Scientist: This site on a YopX domain-containing protein mixes aromatic rings with charged loops. How does a 94-residue helical minibinder cover the rings without stranding the charges?

Target: MNREIRFRAWCNDQKRMFTKVLLGNTSNPDSDDYTAHCIYRDNDWYHSDEHDSVEWLQFTNQTDINNKDIFDQDIVKLTFENAAWDEPVVYHEVVRFHKGMWMAGDKPLYRDEYAPYTVEVIGNIFESAELISDELASSGRFKLVDGE

Starting binder: SKDFTKKEIMTIIYLLQIFFKRVKGNEEDIEQGLAIMDRLLAKDPAELSTEDPEFQELMSQAIDIAERLMKKMDPNSEEYKRYKKLMKVAEQLL

In silico complex, binder last:
Amino acid sequence: MNREIRFRAWCNDQKRMFTKVLLGNTSNPDSDDYTAHCIYRDNDWYHSDEHDSVEWLQFTNQTDINNKDIFDQDIVKLTFENAAWDEPVVYHEVVRFHKGMWMAGDKPLYRDEYAPYTVEVIGNIFESAELISDELASSGRFKLVDGE
Amino acid sequence: SKDFTKKEIMTIIYLLQIFFKRVKGNEEDIEQGLAIMDRLLAKDPAELSTEDPEFQELMSQAIDIAERLMKKMDPNSEEYKRYKKLMKVAEQLL
Repeated sequence: MNREIRFRAWCNDQKRMFTKVLLGNTSNPDSDDYTAHCIYRDNDWYHSDEHDSVEWLQFTNQTDINNKDIFDQDIVKLTFENAAWDEPVVYHEVVRFHKGMWMAGDKPLYRDEYAPYTVEVIGNIFESAELISDELASSGRFKLVDGE
Repeated sequence: SKDFTKKEIMTIIYLLQIFFKRVKGNEEDIEQGLAIMDRLLAKDPAELSTEDPEFQELMSQAIDIAERLMKKMDPNSEEYKRYKKLMKVAEQLL
């Protein structure tokens, strides 16, 4: 099965997430009209450049327990259920590409038959800073985003 | 001797990792506990066996470190009681 290649773009200047985007490689880097990495807004295409601080966020090709697409830098809720405890253990992690795979923090994002947790997207580090605990913020697993 | 499924073993391993990530105390003990849990998590879950000598040694070391860290906790707290349950379940793997 082919992997779906999709991105979102967080524009730090506009504090907005954009999903209509264009990423491409140039076959002719000497072209004066070379254009890559564009965002569609306001009925036009804008080239991302050094002045529009843009974070490109790849689709992981995985969905969460609610069939929601999981993207790079999403905040996910991990839930462990175990018959030895009366209540589930829950904590938050940030989706990242690490050790050659997509991970929820230090745990594989891909859930095989042995994975004892479920994954639910609850936000992302750009729009949902209130979901980042002090422990997660100090973890070093992602780059903290300035609130303003 | 209690029979554990591989998924139940993985649950215990992940919950011990969470314990070491949240517990306060001696930093060297915490780092050693996390390193042990990383080694256990690096193993192929399909190959996990409570009869594996390396598994026995690593799990025993992790439990010993965890219990040492728990000595500094309030024994009447709900947190301590929850971790004590985890240690009792984890000891059944040994």

Colleague: It starts with helix 1 along the site, helped by a loop and helix 4. All structures and outcomes here are computed, so experiments might disagree.

Scientist: The first trial swaps P to Y at position 45. Does predicted affinity go up or down?

Colleague: Down. The binder's loop proline rests against target Y114, whereas the variant has no reliable pose. The loop may need proline's rigidity or compactness.

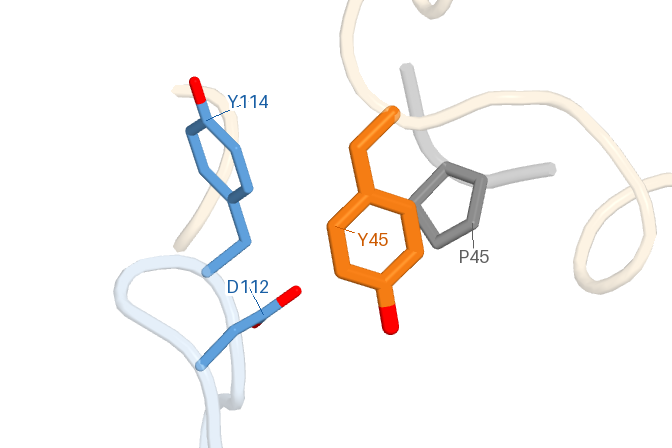
P to Y at position 45 near target D112 and Y114, with the old side chain gray, the new orange and target residues blue. Throughout, dashed lines are the polar contacts of just the one model drawn; a bond that most other predictions lack is treated as absent in the text.

Scientist: Is M to Q at position 10, P to V at 45 and R to F at 82 a better binder than the incumbent?

Colleague: No, it is predicted to be poorer, with no dependable placement. Binder M10 and P45 cover target P116 and Y114, while binder R82 has no steady partner. Disturbing those nonpolar contacts could be the cost.

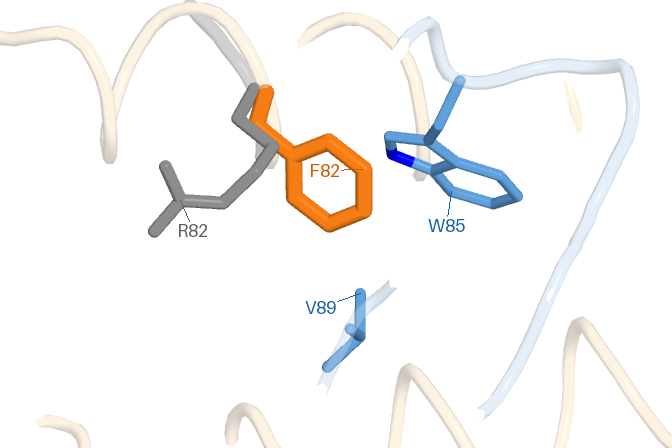
R to F at position 82 near target W85 and V89, with the variant laid onto the earlier pose.

Scientist: What do L to W at position 15 and L to V at 86 do to affinity?

Colleague: They lower it in the model, leaving the pose uncertain. Both leucines touch target W85, and binder L15 also meets target F80 and V89. Tryptophan may crowd that patch, or valine fall short.

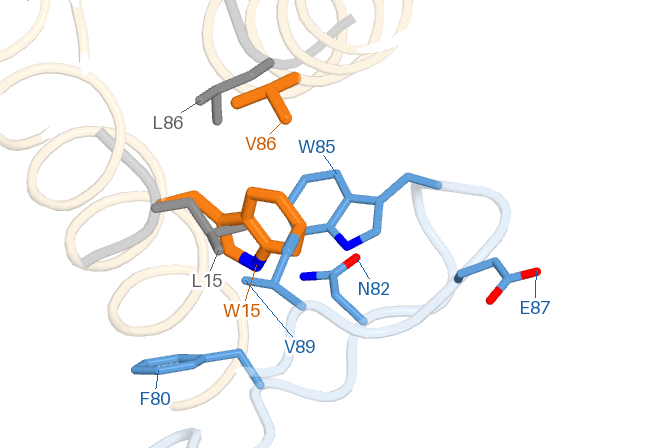
L to W at position 15 and L to V at 86, near target F80, W85 and V89.

Scientist: Is binding worse after K to G at position 7, L to P at 15 and I to R at 18?

Colleague: Yes, far worse by prediction, with no trustworthy pose. Glycine and proline could destabilize helix 1, and arginine puts charge where binder I18 meets target F80 and Y91.

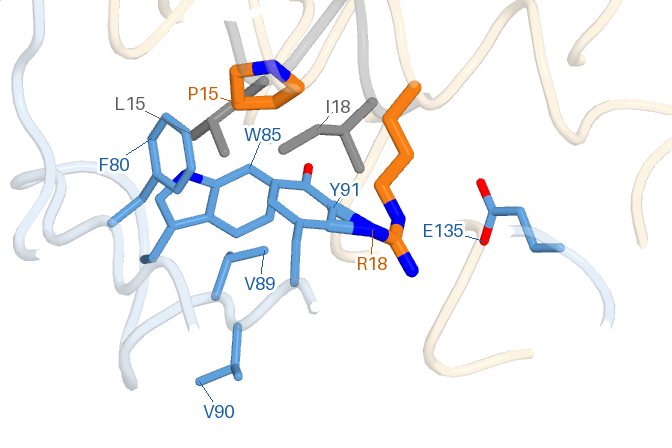
L to P at position 15 and I to R at 18, near target F80, W85 and Y91.

Scientist: Is L to I at position 15 with V to F at 89 an improvement or a regression?

Colleague: Neither; predicted binding is on par. Isoleucine keeps leucine's partners. Binder F89 adds target W85 to its A84 contact, and binder K85 pairs with target D86, without evident benefit. The starting design stays.

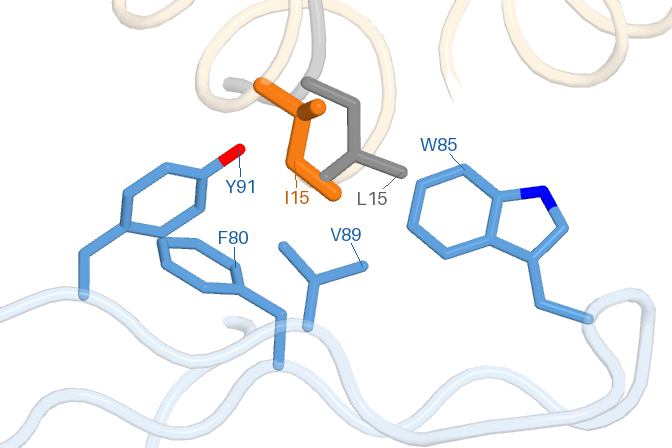
L to I at position 15, near target F80, W85, V89 and Y91.

Scientist: Do K to Y at position 7 and L to G at 86 push affinity up or down?

Colleague: Down, the model says, and docking becomes uncertain. Removing binder K7 should relieve repulsion from target R111, but glycine gives up the side chain touching target W85 and may loosen helix 4.

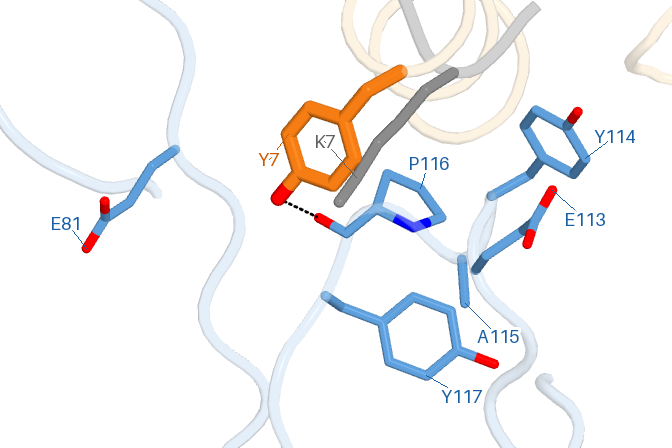
K to Y at position 7, near target Y114, A115 and P116.

Scientist: Does T to S at position 11 beat the incumbent?

Colleague: Yes, it is the better predicted binder and becomes the incumbent. Threonine lies against target N82, while serine contacts target P116. Shedding a methyl group may let helix 1 settle more comfortably.

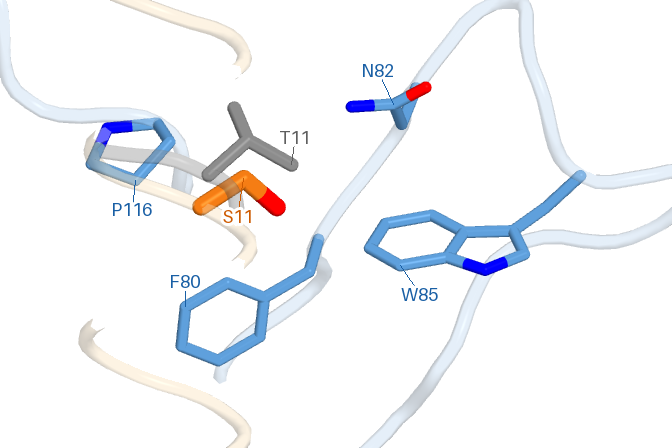
T to S at position 11, near target N82 and P116.

Scientist: What happens to affinity with K to N at position 21, S to A at 60 and R to F at 82?

Colleague: Predicted affinity rises, so all three carry forward. Binder R82 only grazes target V89 and Y91, whereas phenylalanine sits against target W85 and V89, a plausible hydrophobic gain. Binder N21 trades a salt bridge to target D106 for a hydrogen bond, and position 60 stays out of steady contact. No swap earns separate credit, and binder F82 also appears in the poorer second trial.

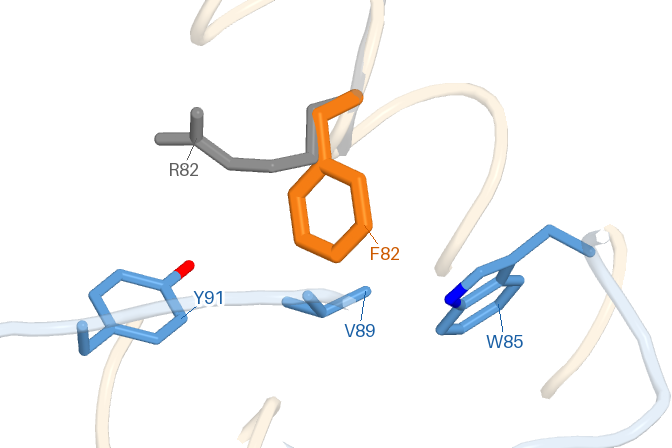
R to F at position 82, near target W85, V89 and Y91.

Scientist: Is Y to K at position 14 worse than the incumbent?

Colleague: Yes, predicted binding is far worse. Binder Y14 nestles among target F80, K107, P108, P116 and Y117. Lysine instead reaches target Y110 and forms a salt bridge with target D112 as the pose shifts. The ring apparently anchors the helix in a way that charge pairing cannot replace.

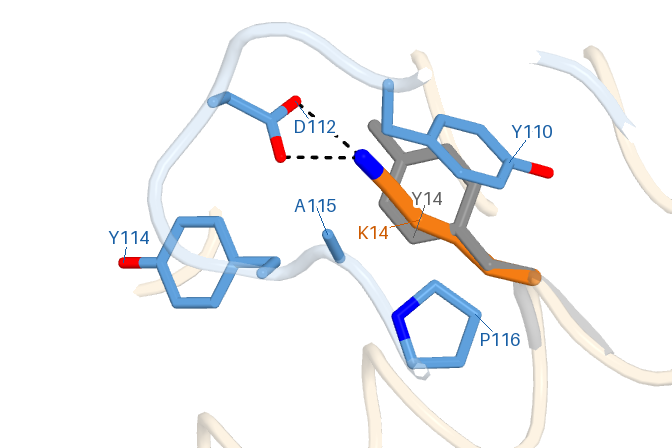
Y to K at position 14 near target Y110, D112 and P116, with the old binder laid onto the new pose.

Scientist: Improvement or regression: L to F at position 15 with I to T at 18?

Colleague: A large predicted improvement, and the new incumbent. Binder F15 keeps target F80, W85 and Y91 and adds V89. Binder T18 leaves target F80, stays on Y91 and hydrogen-bonds to K107. Binder R22 also gains a salt bridge to target E135. Perhaps the smaller threonine makes room for the ring, though neither swap is tested alone.

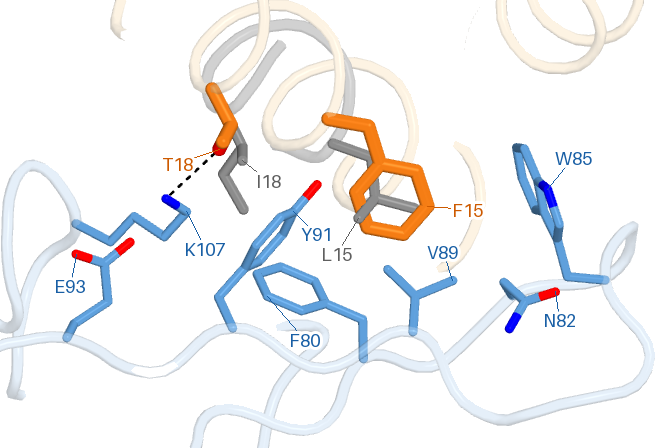
L to F at position 15 and I to T at 18, near target F80, W85, Y91 and K107.

Scientist: Which way does K to R at position 85 move affinity?

Colleague: Neither way, it seems from the prediction, so lysine stays. Both long, positive side chains lie on target W85 and hydrogen-bond to the backbone of target A84.

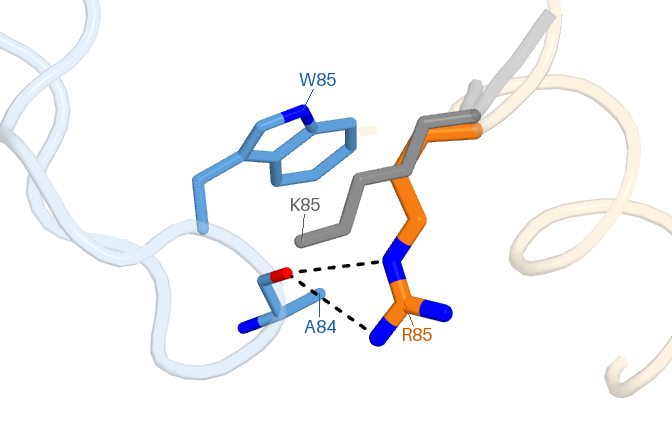
K to R at position 85, near target A84 and W85.

Scientist: Is R to S at position 22 with K to F at 85 the better binder?

Colleague: No, it is predicted to be much poorer. Serine loses arginine's salt bridges to target E93 and E135. Binder F85 abandons target A84 and W85 for V145 and E148, and binder F82 and L86 also leave target W85. Either set of losses could matter.

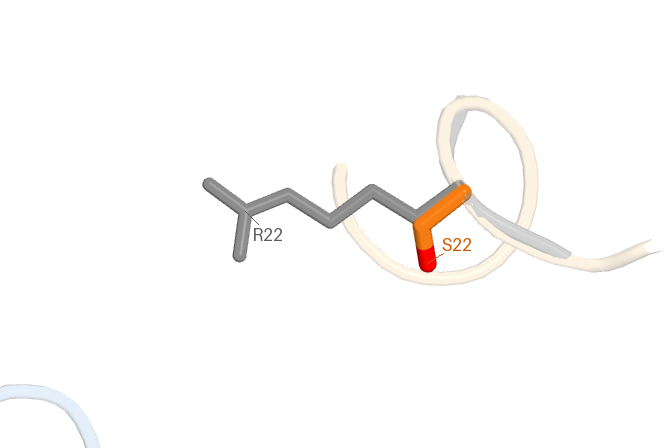
R to S at position 22, with the old binder laid onto the new pose and no target residue close enough to draw.

Scientist: What do E to L at position 8, M to F at 10 and Y to E at 14 do to affinity?

Colleague: They lower it sharply in the model, and no convincing pose emerges. The original residues touch target N82, P116 and the pocket around F80, respectively. I suspect glutamate, which replaces the anchoring ring with a charge.

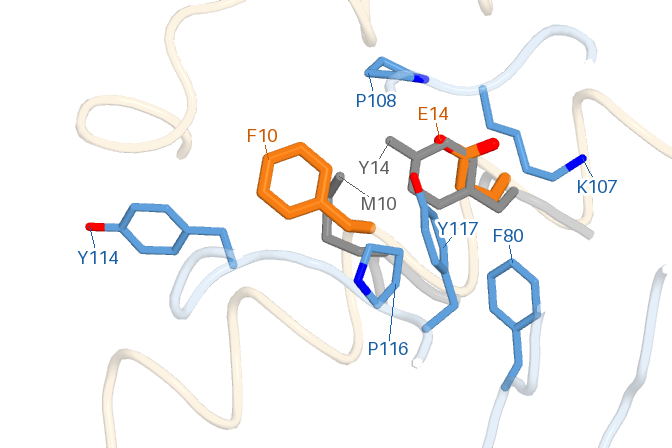
Y to E at position 14 and M to F at 10, near target F80, P116 and Y117.

Scientist: Is binding worse after E to A at position 8, T to S at 18 and F to Q at 82?

Colleague: Yes, much worse, as computed. Alanine only brushes target N82, serine hydrogen-bonds to target Y91 and K107, and glutamine loses phenylalanine's hold on target W85 and V89. Reduced nonpolar contact may explain it.

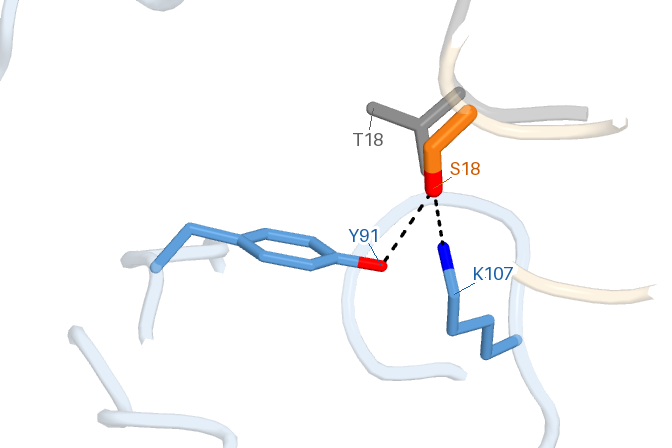
T to S at position 18, near target Y91 and K107.

Scientist: Are K to Y at position 6, M to H at 10 and N to H at 21 an improvement or a regression?

Colleague: A large predicted regression. Binder Y6 stays on target Y114, and binder H10 adds a hydrogen bond to that residue's backbone. But the pose shifts, and binder positions 17 and 21 lose their hydrogen bonds to target D106, which may outweigh the gain.

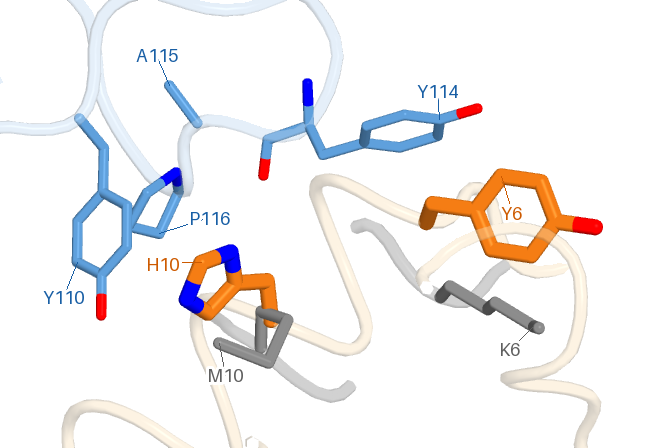
M to H at position 10 and K to Y at 6, near target Y110, Y114 and P116.

Scientist: Up or down with M to N at position 10, Y to V at 14 and L to W at 86?

Colleague: Far down, by prediction. Asparagine trades target P116 for a hydrogen bond to the Y114 backbone, and tryptophan keeps target W85. Valine misses target P108 and Y117, while binder F15 loses target F80 and Y91. The aromatic cluster seems underfilled.

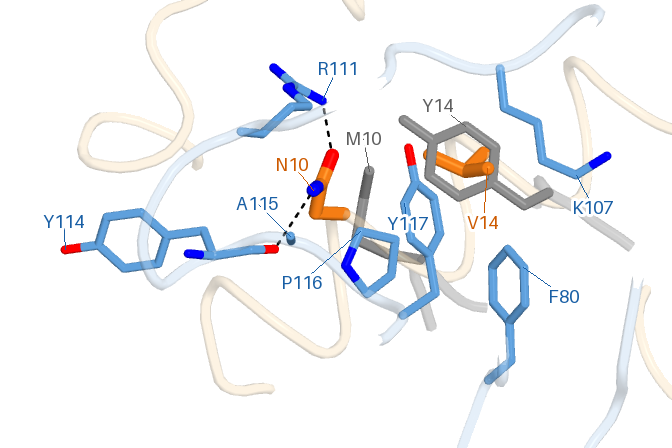
Y to V at position 14 and M to N at 10, near target F80, Y114, P116 and Y117.

Scientist: Does T to F at position 18 with P to L at 45 outperform the incumbent?

Colleague: No, modelled binding is far poorer. Leucine still touches target Y114. Phenylalanine reaches target F142 but cannot keep the hydrogen bond to target K107, and binder R22 loses target E135. Bulk here may disrupt nearby polar contacts.

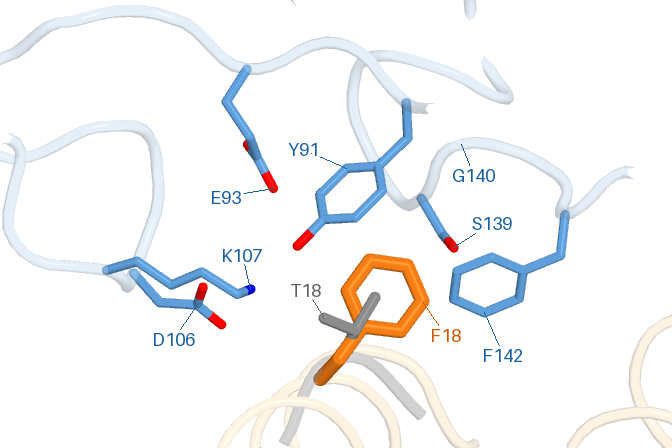
T to F at position 18, near target Y91, K107 and F142.

Scientist: How do E to Q at position 8, T to E at 18 and A to Y at 46 affect affinity?

Colleague: They lower predicted affinity. Glutamine moves from target N82 to A83, and tyrosine keeps target Y114. Binder E18 forms a salt bridge with target K107 but sits near target E93, where repulsion may offset it.

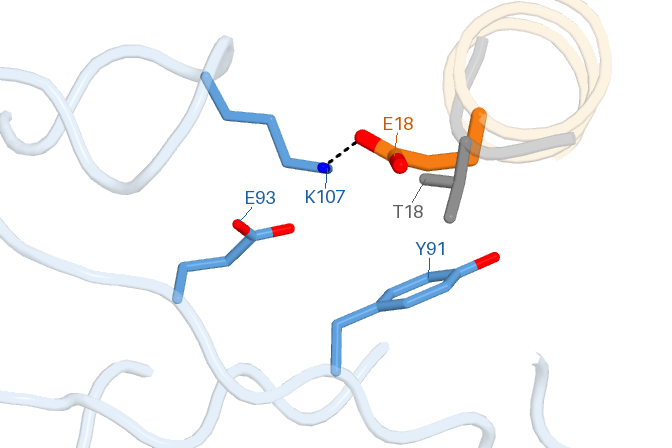
T to E at position 18, near target Y91, E93 and K107.

Scientist: Which design is best overall?

Colleague: The incumbent from trial 10, predicted to bind far better than the start, with a confidently modelled interface. It carries the swaps to S11, F15, T18, N21, A60 and F82.

Final binder: SKDFTKKEIMSIIYFLQTFFNRVKGNEEDIEQGLAIMDRLLAKDPAELSTEDPEFQELMAQAIDIAERLMKKMDPNSEEYKFYKKLMKVAEQLL

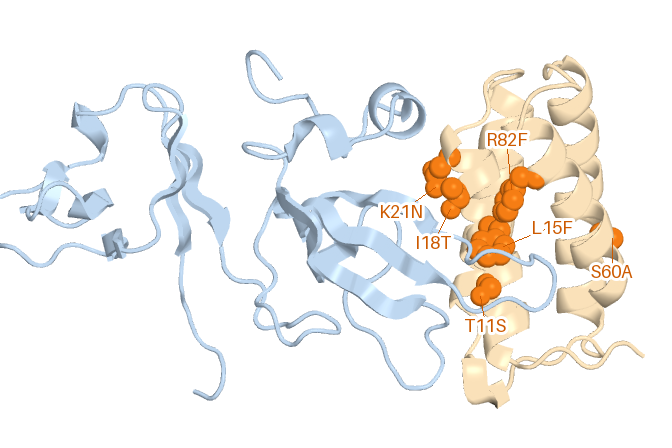
The final complex, with the target pale blue, the binder pale orange and side chains that differ from the start as orange spheres.

Scientist: What does this target want from a binder?

Colleague: The predictions favor an aromatic center: binder Y14 between target F80, P116 and Y117, with binder F15 and F82 against target W85 and V89. Around it, they favor nonpolar M10, P45 and L86 and a small serine at binder position 11. At the polar rim, they favor binder T18 bonding to target K107, binder Q17 and N21 to target D106, and binder R22 pairing with target E93 and E135. Binder position 85 accepts lysine or arginine.

They disfavor lysine at binder position 14 and tyrosine at 45. Less certainly, since those swaps come in groups, they argue against other replacements at 14, bulk or charge at 18, and glycine or proline within the contacting helices.